Client: The residue that stands out at this site is an arginine in a target loop, with lysines on the strands beside it, so the surface is strongly basic. The target is the large ribosomal subunit protein uL5 from Chlamydia trachomatis serovar L2b, possibly just one domain of it. The binder is a 69-residue minibinder.
Target sequence: MSRLKKLYTEEIRKTLQDKFQYENVMQIPVLKKIVISMGLAEAAKDKNLFQAHLEELAVISGQKPLVTRAKNSIAGFKLREGQGIGAKVTLRGIRMYDFMDRFCNIVSPRIRDFRGFSCKGDGRGCYSLGLDDQQIFPEVDLDRVKRSQGMNITWVTTAQTDAECLTLLECMGLRFKKAQ
Starting binder sequence: SIAKIFINAAYDLYDDGYIDKKIYEEAKKDLRENPGGSEDEYFEYLYRIIKEQDLDYLKDDIEEIVKLQ

Predicted complex (target, then binder):
């Protein structure tokens, strides 16, 4: 089974219980899913570039992405209803834990001038961050990169507060500013 | 009830963007009208839905979604 899933089951749950003193085991936060998304509206008219970014997201996540499509024509973008304007992947289970492990231990150290992620949550038990460049992922073949492409990564947890969410993610390996 | 767990799982598929609202509402109705089904029958129902959407790769994800209900 995934190394990080095992670590969660054997150690992280106990750490969370000790810190937050939950009344029952169902209250202990768990990582539910990771959503990785790319905004590709500017690439929408270049079919080859759009497809290249889909392939990058697929290798980064280990899962086939969904194309996100425009609901309505958007003034100024020359986009038609139903045209592909982005891509997303929702990771759960073993793929989710494997991605988290790679991201925390391999990818985040490659971020230029990395000093930790922001501690700013949204109060819903989720945490999101933006990355500027897909090239920090070792799975991306640098010789085939046509354009720098950013993405948003969202961790959805069962936590009820930002403090619980950030503690869970920190225990799993994310480094936050002012974290020990 | 077991059927409610699977209705909630169908909602998560809709919320993730894998099925549209019409398919979700049909699944919700079908599951409500068959409250005595077994867990295996409900899994096979959701597997059929994702297979019809060309999403066979999500079969293990169905299990994870249900587990966290």
């Amino acid at each position: 089974m995934s190394r990080l899933k095992k670590l969660y089951t054997e150690e992280i749950r106990k750490t969370l219980q000790d810190k937050f003193q939950y009344e029952n085991v169902m209250q202990i936060p768990v990582l539910k899913k990771i959503v990785i998304s790319m905004g590709l509206a500017e690439a929408a008219k270049d079919k080859n570039l759009f497809q290249a970014h889909l392939e990058e997201l697929a290798v980064i996540s280990g899962q086939k992405p969904l194309v996100t499509r425009a609901k309505n024509s958007i003034a100024g973008f020359k986009l038609r209803e139903g045209q592909g304007i982005g891509a997303k992947v929702t990771l759960r289970g073993i793929r989710m834990y494997d991605f988290m492990d790679r991201f925390c231990n391999i990818v985040s150290p490659r971020i230029r001038d990395f000093r930790g992620f922001s501690c700013k949550g949204d109060g819903r038990g989720c945490y999101s961050l933006g990355l500027d460049d897909q090239q920090i992922f070792p799975e991306v073949d640098l010789d085939r990169v046509k354009r720098s492409q950013g993405m948003n990564i969202t961790w959805v947890t069962t936590a009820q507060t930002d403090a619980e969410c950030l503690t869970l993610l920190e225990c799993m390996g994310l480094r936050f500013k002012k974290a020990q | 009830s077991i059927a409610k767990i699977f209705i909630n799982a169908a909602y998560d598929l809709y919320d993730d963007g894998y099925i549209d609202k019409k398919i979700y509402e049909e699944a919700k109705k079908d599951l409500r009208e068959n409250p005595g089904g077994s867990e295996d029958e409900y899994f096979e129902y959701l597997y059929r839905i994702i297979k019809e959407q060309d999403l066979d790769y999500l079969k293990d994800d169905i299990e994870e979604i249900v587990k966290l209900q």
What holds the two together at the outset?

Consultant: Everything here, structures and outcomes alike, is computed by a structural model, so treat it as likely but untested. The arginine is the target's Arg92. In the starting design, the binder's Asp16 on helix 1 forms salt bridges with it and with Lys33, while Asp61 and Ile65 on helix 4 pack against it. The binder's Tyr18 and Tyr57 cover the target's Leu66 and Gln63. This design is the first baseline.

Client: Take helix 4 first. Could you give me your best estimate of whether Asp61→Gly strengthens, weakens or preserves binding to the target?

Consultant: It weakens binding by a wide margin, by this estimate, so the baseline stays. Asp61 packs on the target's Arg92 and forms a salt bridge with Arg95. The model can't settle on a reliable placement for the glycine candidate. A likely reason is that glycine has neither the negative charge nor a side chain to offer two arginines.

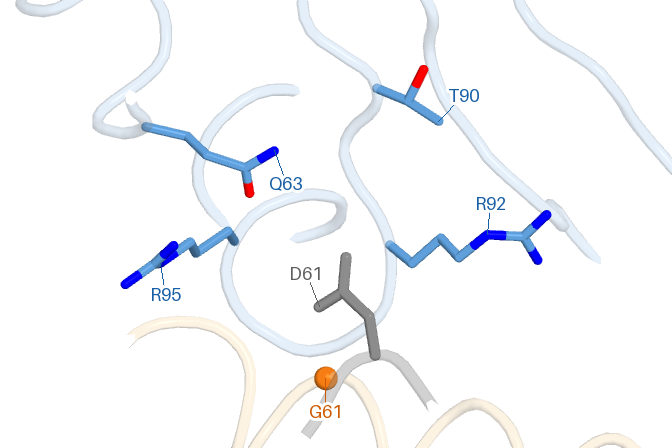
Close-up of Asp61→Gly, with the old side chain in gray, the new one in orange, and the target's Gln63, Thr90, Arg92 and Arg95 in blue. The close-ups each come from a single predicted structure, whose polar contacts are dashed; the discussion ignores those that don't recur across predictions.

Client: Three residues earlier on the same helix, does the Leu58→Asn candidate lose or gain affinity relative to the baseline?

Consultant: It is predicted to lose affinity, and heavily; the baseline is unchanged. Leu58 only grazes the target's Gln63, and the asparagine version has no dependable pose to compare. So slight a contact doesn't explain so large a drop, and the cause stays open.

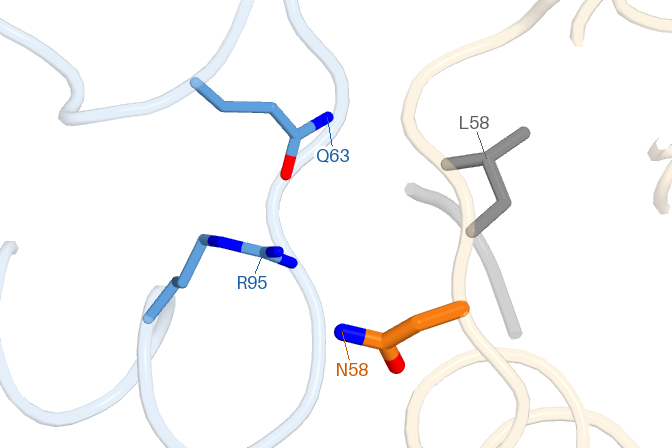
Close-up of Leu58→Asn, laid onto the earlier design's pose, with the target's Gln63 and Arg95.

Client: Quick sanity check on Glu39→Phe, over on helix 3: gain, loss, or wash?

Consultant: A predicted loss, though not among the largest, and the baseline stands. Glu39 has no lasting contact with the target, and the model gives no trustworthy pose with phenylalanine there. Nothing at the interface accounts for the result.

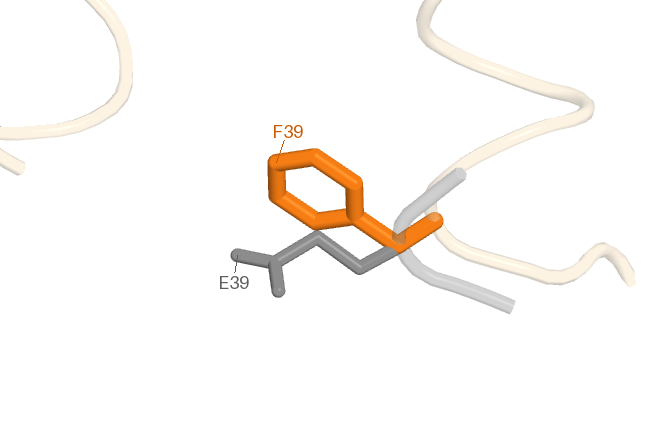
Close-up of Glu39→Phe, where no target residue is close enough to be drawn.

Client: Does the Tyr18→Phe candidate, changed in a binder loop, hold on to the target more tightly?

Consultant: Seemingly not; its grip is predicted to loosen greatly, and the baseline is kept. Tyr18 packs on the target's Leu66. Phenylalanine keeps the aromatic ring and drops only the hydroxyl, yet the candidate's pose is unreliable. That suggests the hydroxyl matters here, although the baseline's listed contacts don't show how.

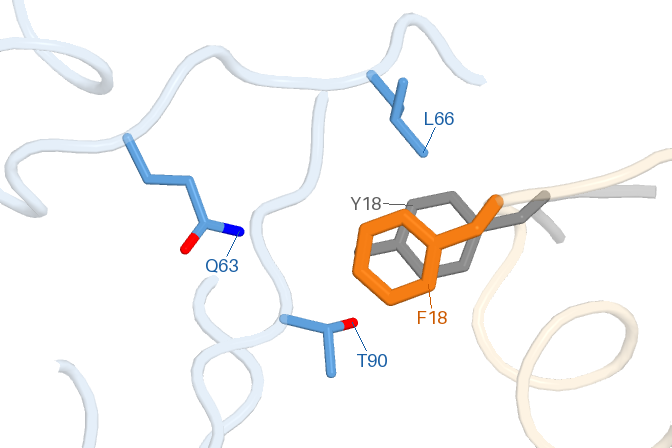
Close-up of Tyr18→Phe, with the target's Gln63, Leu66 and Thr90.

Client: Does Asp16→Ala, on helix 1, render the binder less effective at binding the target?

Consultant: Yes, far less effective, according to the prediction, so this change is not adopted. Asp16 forms salt bridges with the target's Lys33 and Arg92, packs on Thr90, and hydrogen-bonds Lys88 through its own backbone. With alanine, the model has no firm pose. The probable reason is the missing charge, since alanine can't pair with either basic residue.

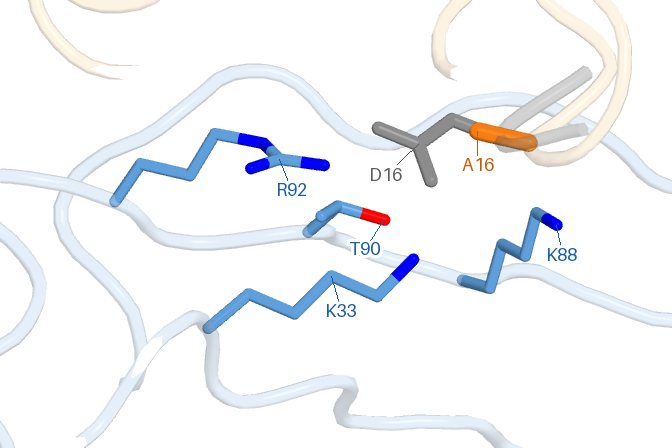
Close-up of Asp16→Ala, laid onto the earlier design's pose, with the target's Lys33, Lys88, Thr90 and Arg92.

Client: Back to position 58, with a bulky replacement this time. Does Leu58→Phe strengthen, weaken or preserve binding?

Consultant: It weakens it, by this estimate, though less severely than asparagine does there. The baseline remains. Leucine's brush against the target's Gln63 is again the only contact on record, and the phenylalanine pose is too uncertain to read. A polar side chain and a larger greasy one both do worse than leucine, for reasons the contacts don't reveal.

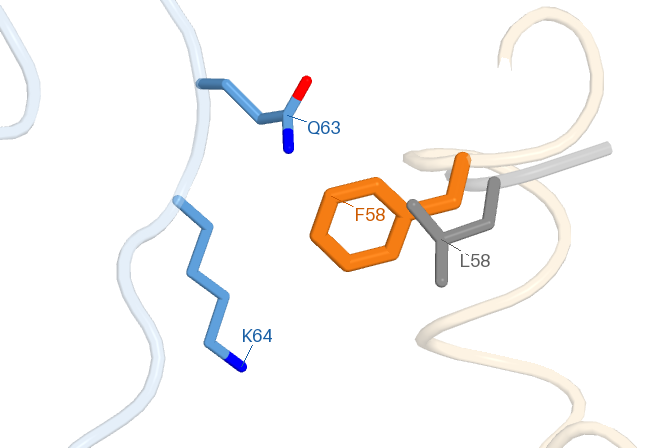
Close-up of Leu58→Phe, laid onto the earlier design's pose, with the target's Gln63 and Lys64.

Client: Near the end of helix 4, would Leu68→Glu lose or gain affinity relative to the baseline?

Consultant: It loses a great deal of affinity in the prediction, and the baseline holds. Leu68 packs on the target's Lys32. Glutamate might look like a natural partner for a lysine, but the model finds no convincing pose for it. The inference is that this spot relies on leucine's greasy surface more than on charge.

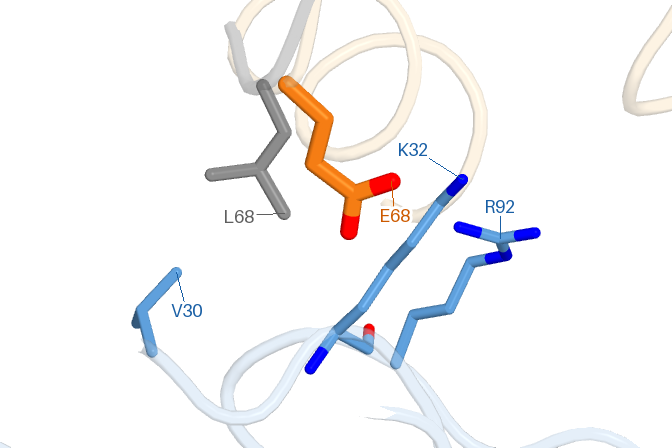
Close-up of Leu68→Glu, laid onto the earlier design's pose, with the target's Val30, Lys32 and Arg92.

Client: Quick check on Glu64→Tyr, also on helix 4: gain, loss, or wash?

Consultant: A large predicted gain, and this candidate becomes the new baseline. Glu64 packs only on the target's Gly93. Tyr64 still does, and also packs on Lys32, Met96 and Tyr97. Its side chain hydrogen-bonds both Tyr97 and the backbone of Leu31. Elsewhere, the binder's Tyr18 now packs on Thr90 and Leu68 on Val30, while Asp12 gives up a salt bridge with Lys32. The likely reason is that a large aromatic side chain with a polar tip covers more of this mixed surface than glutamate can.

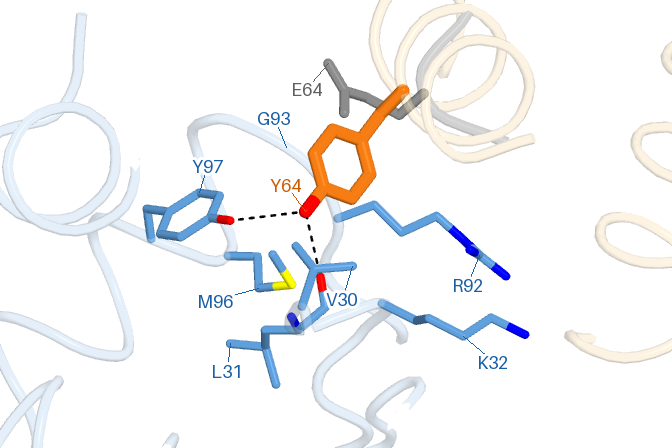
Close-up of Glu64→Tyr, with the target's Val30, Leu31, Lys32, Arg92, Gly93, Met96 and Tyr97.

Client: On that new baseline, does Asp16→Gly hold on to the target more tightly?

Consultant: Seemingly not; the prediction is a much looser grip, and the baseline stays. Asp16 still has its salt bridges to the target's Lys33 and Arg92, its packing on Thr90 and its backbone hydrogen bond to Lys88. The glycine candidate has no pose worth trusting. As with alanine, the loss of the negative charge is the simplest explanation.

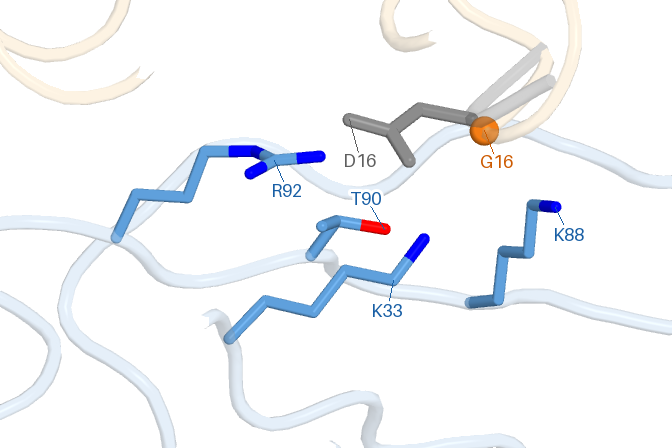
Close-up of Asp16→Gly, laid onto the earlier design's pose, with the target's Lys33, Lys88, Thr90 and Arg92.

Client: Does Ile65→Asp, on helix 4, make the binder less effective?

Consultant: Yes, markedly less effective, by prediction, so the baseline doesn't move. Ile65 packs on the target's Arg92. Aspartate brings a charge opposite to arginine's, yet the model can't place the candidate with confidence. Presumably this position needs isoleucine's greasy bulk, which a small charged side chain doesn't replace.

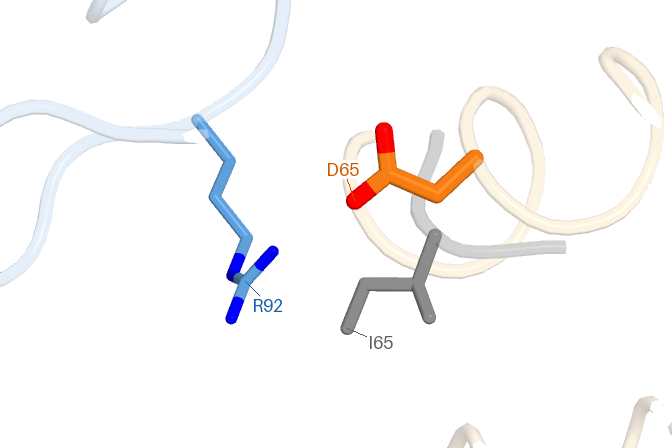
Close-up of Ile65→Asp, laid onto the earlier design's pose, with the target's Arg92.

Client: And Leu68→His: does it strengthen, weaken or preserve binding?

Consultant: It weakens it badly, by this estimate, and the baseline is retained. Leu68 now packs on both Val30 and Lys32 of the target, whereas the histidine candidate has no settled pose. Histidine is more polar than leucine, so this fits the glutamate result: the position seems to want a greasy side chain.

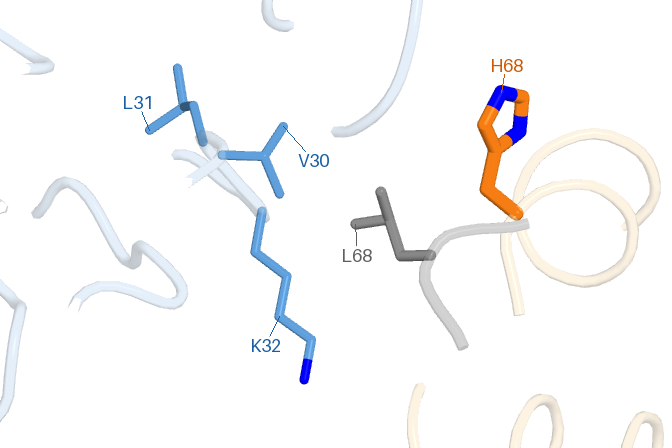
Close-up of Leu68→His, with the target's Val30, Leu31 and Lys32.

Client: Does Asp60→Glu, a small change on helix 4, lose or gain affinity relative to the baseline?

Consultant: Neither, as far as the model can tell; the two come out about level, and the change isn't carried forward. Asp60 has no lasting contact with the target. Glutamate keeps the charge and is slightly longer, but it only skims Ile94, which is probably too little to matter.

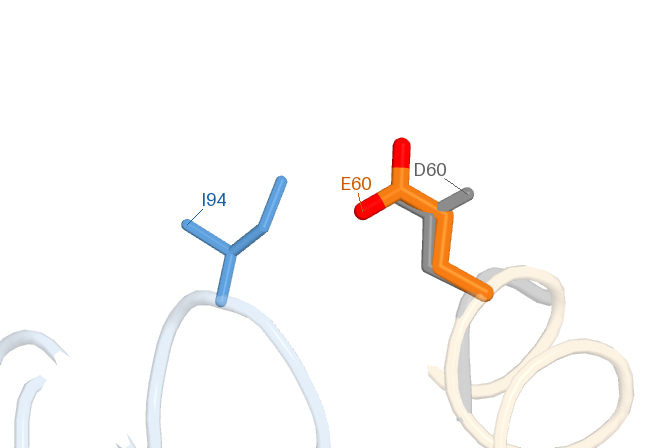
Close-up of Asp60→Glu, with the target's Ile94.

Client: Tyr57→Leu, at the start of the same helix: gain, loss, or wash?

Consultant: A clear predicted loss, so the baseline stays. Tyr57 packs on the target's Gln63 and Lys64, and its backbone hydrogen-bonds Arg95. Leu57 keeps only the packing on Gln63. Farther off, Tyr18 loses its packing on Thr90 and its hydrogen bond to that residue's backbone, and Tyr64 loses its hydrogen bond to Tyr97. Asp15 gains a backbone hydrogen bond to Lys88, which doesn't appear to compensate. Leucine's smaller size may explain the lost packing on Lys64.

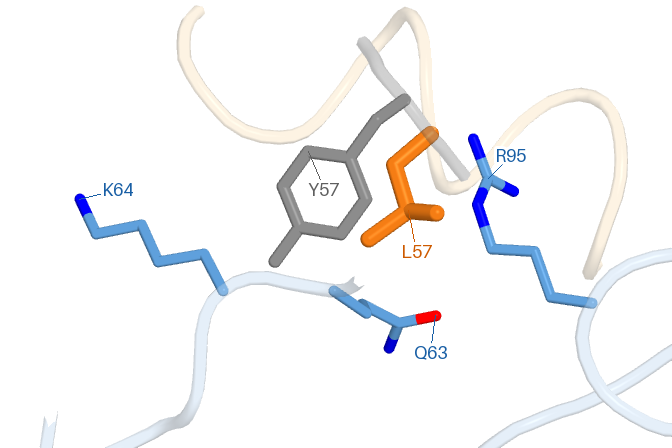
Close-up of Tyr57→Leu, with the target's Gln63, Lys64 and Arg95.

Client: Does Lys67→Glu, toward the end of helix 4, hold on more tightly?

Consultant: Seemingly yes; the prediction is a plain improvement, and this candidate becomes the baseline. Lys67 has no steady contact in the previous baseline, and in the starting design it sits near the target's Lys5, like charge beside like. Glu67 forms a salt bridge with Lys5. Reversing the charge is the likely source of the gain.

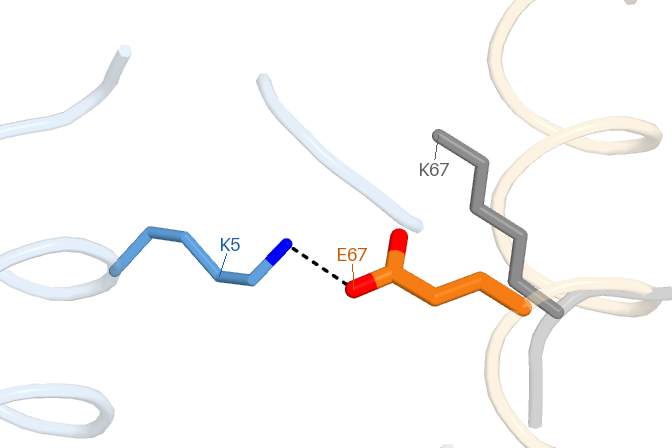
Close-up of Lys67→Glu, with the target's Lys5.

Client: Does Asp12→Glu, on helix 1, render the binder less effective?

Consultant: No; it is predicted to be about equally effective, and the baseline is left as it is. Asp12 just touches the target's Arg92, while Glu12 forms salt bridges with Lys32 and Arg92. The longer acid plausibly reaches farther, but the contacts don't explain why those bridges bring no predicted benefit.

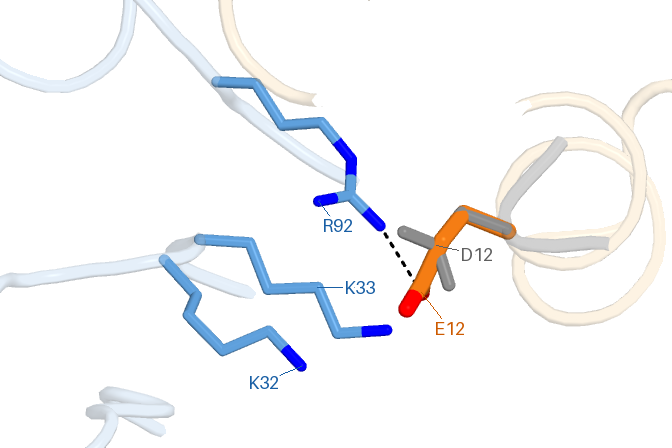
Close-up of Asp12→Glu, with the target's Lys32, Lys33 and Arg92.

Client: Which design comes out on top, then?

Consultant: The one carrying Glu64→Tyr/Lys67→Glu, predicted to be far better than the starting design, with a confidently modelled interface. Whether it binds in reality is unknown.
Final binder sequence: SIAKIFINAAYDLYDDGYIDKKIYEEAKKDLRENPGGSEDEYFEYLYRIIKEQDLDYLKDDIEYIVELQ

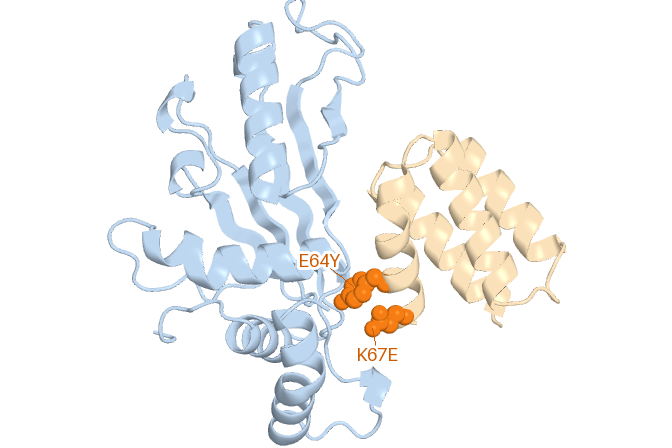
The whole final complex, with the target in pale blue, the binder in pale orange, and the side chains that differ from the start as orange spheres.

Client: What does this target want from a binder?

Consultant: The predictions favor acids facing its basic residues: Asp16 for Lys33 and Arg92, Asp61 for Arg92 and Arg95, and Glu67 for Lys5. Uncharged replacements at 16 and 61 do far worse, though only glycine is tried at 61.

Charge isn't the answer everywhere. Ile65 and Leu68 lie against basic residues too, yet the predictions favor keeping them greasy, and the polar or charged substitutes tried there fare much worse.

Tyrosine suits three places. At 64 it spans Lys32, Gly93, Met96 and Tyr97, though with no other aromatic tried, the ring and the hydroxyl can't be credited separately. At 18 the hydroxyl appears to matter, and in the final design Tyr18 hydrogen-bonds Gln63 and the backbone of Thr90. At 57 tyrosine is favored over leucine.

Leu58 and Glu39 are best left alone, even though their contacts don't say why. Swapping one acid for the other at 12 or 60 makes little predicted difference, a reminder that an added contact doesn't always bring a better design.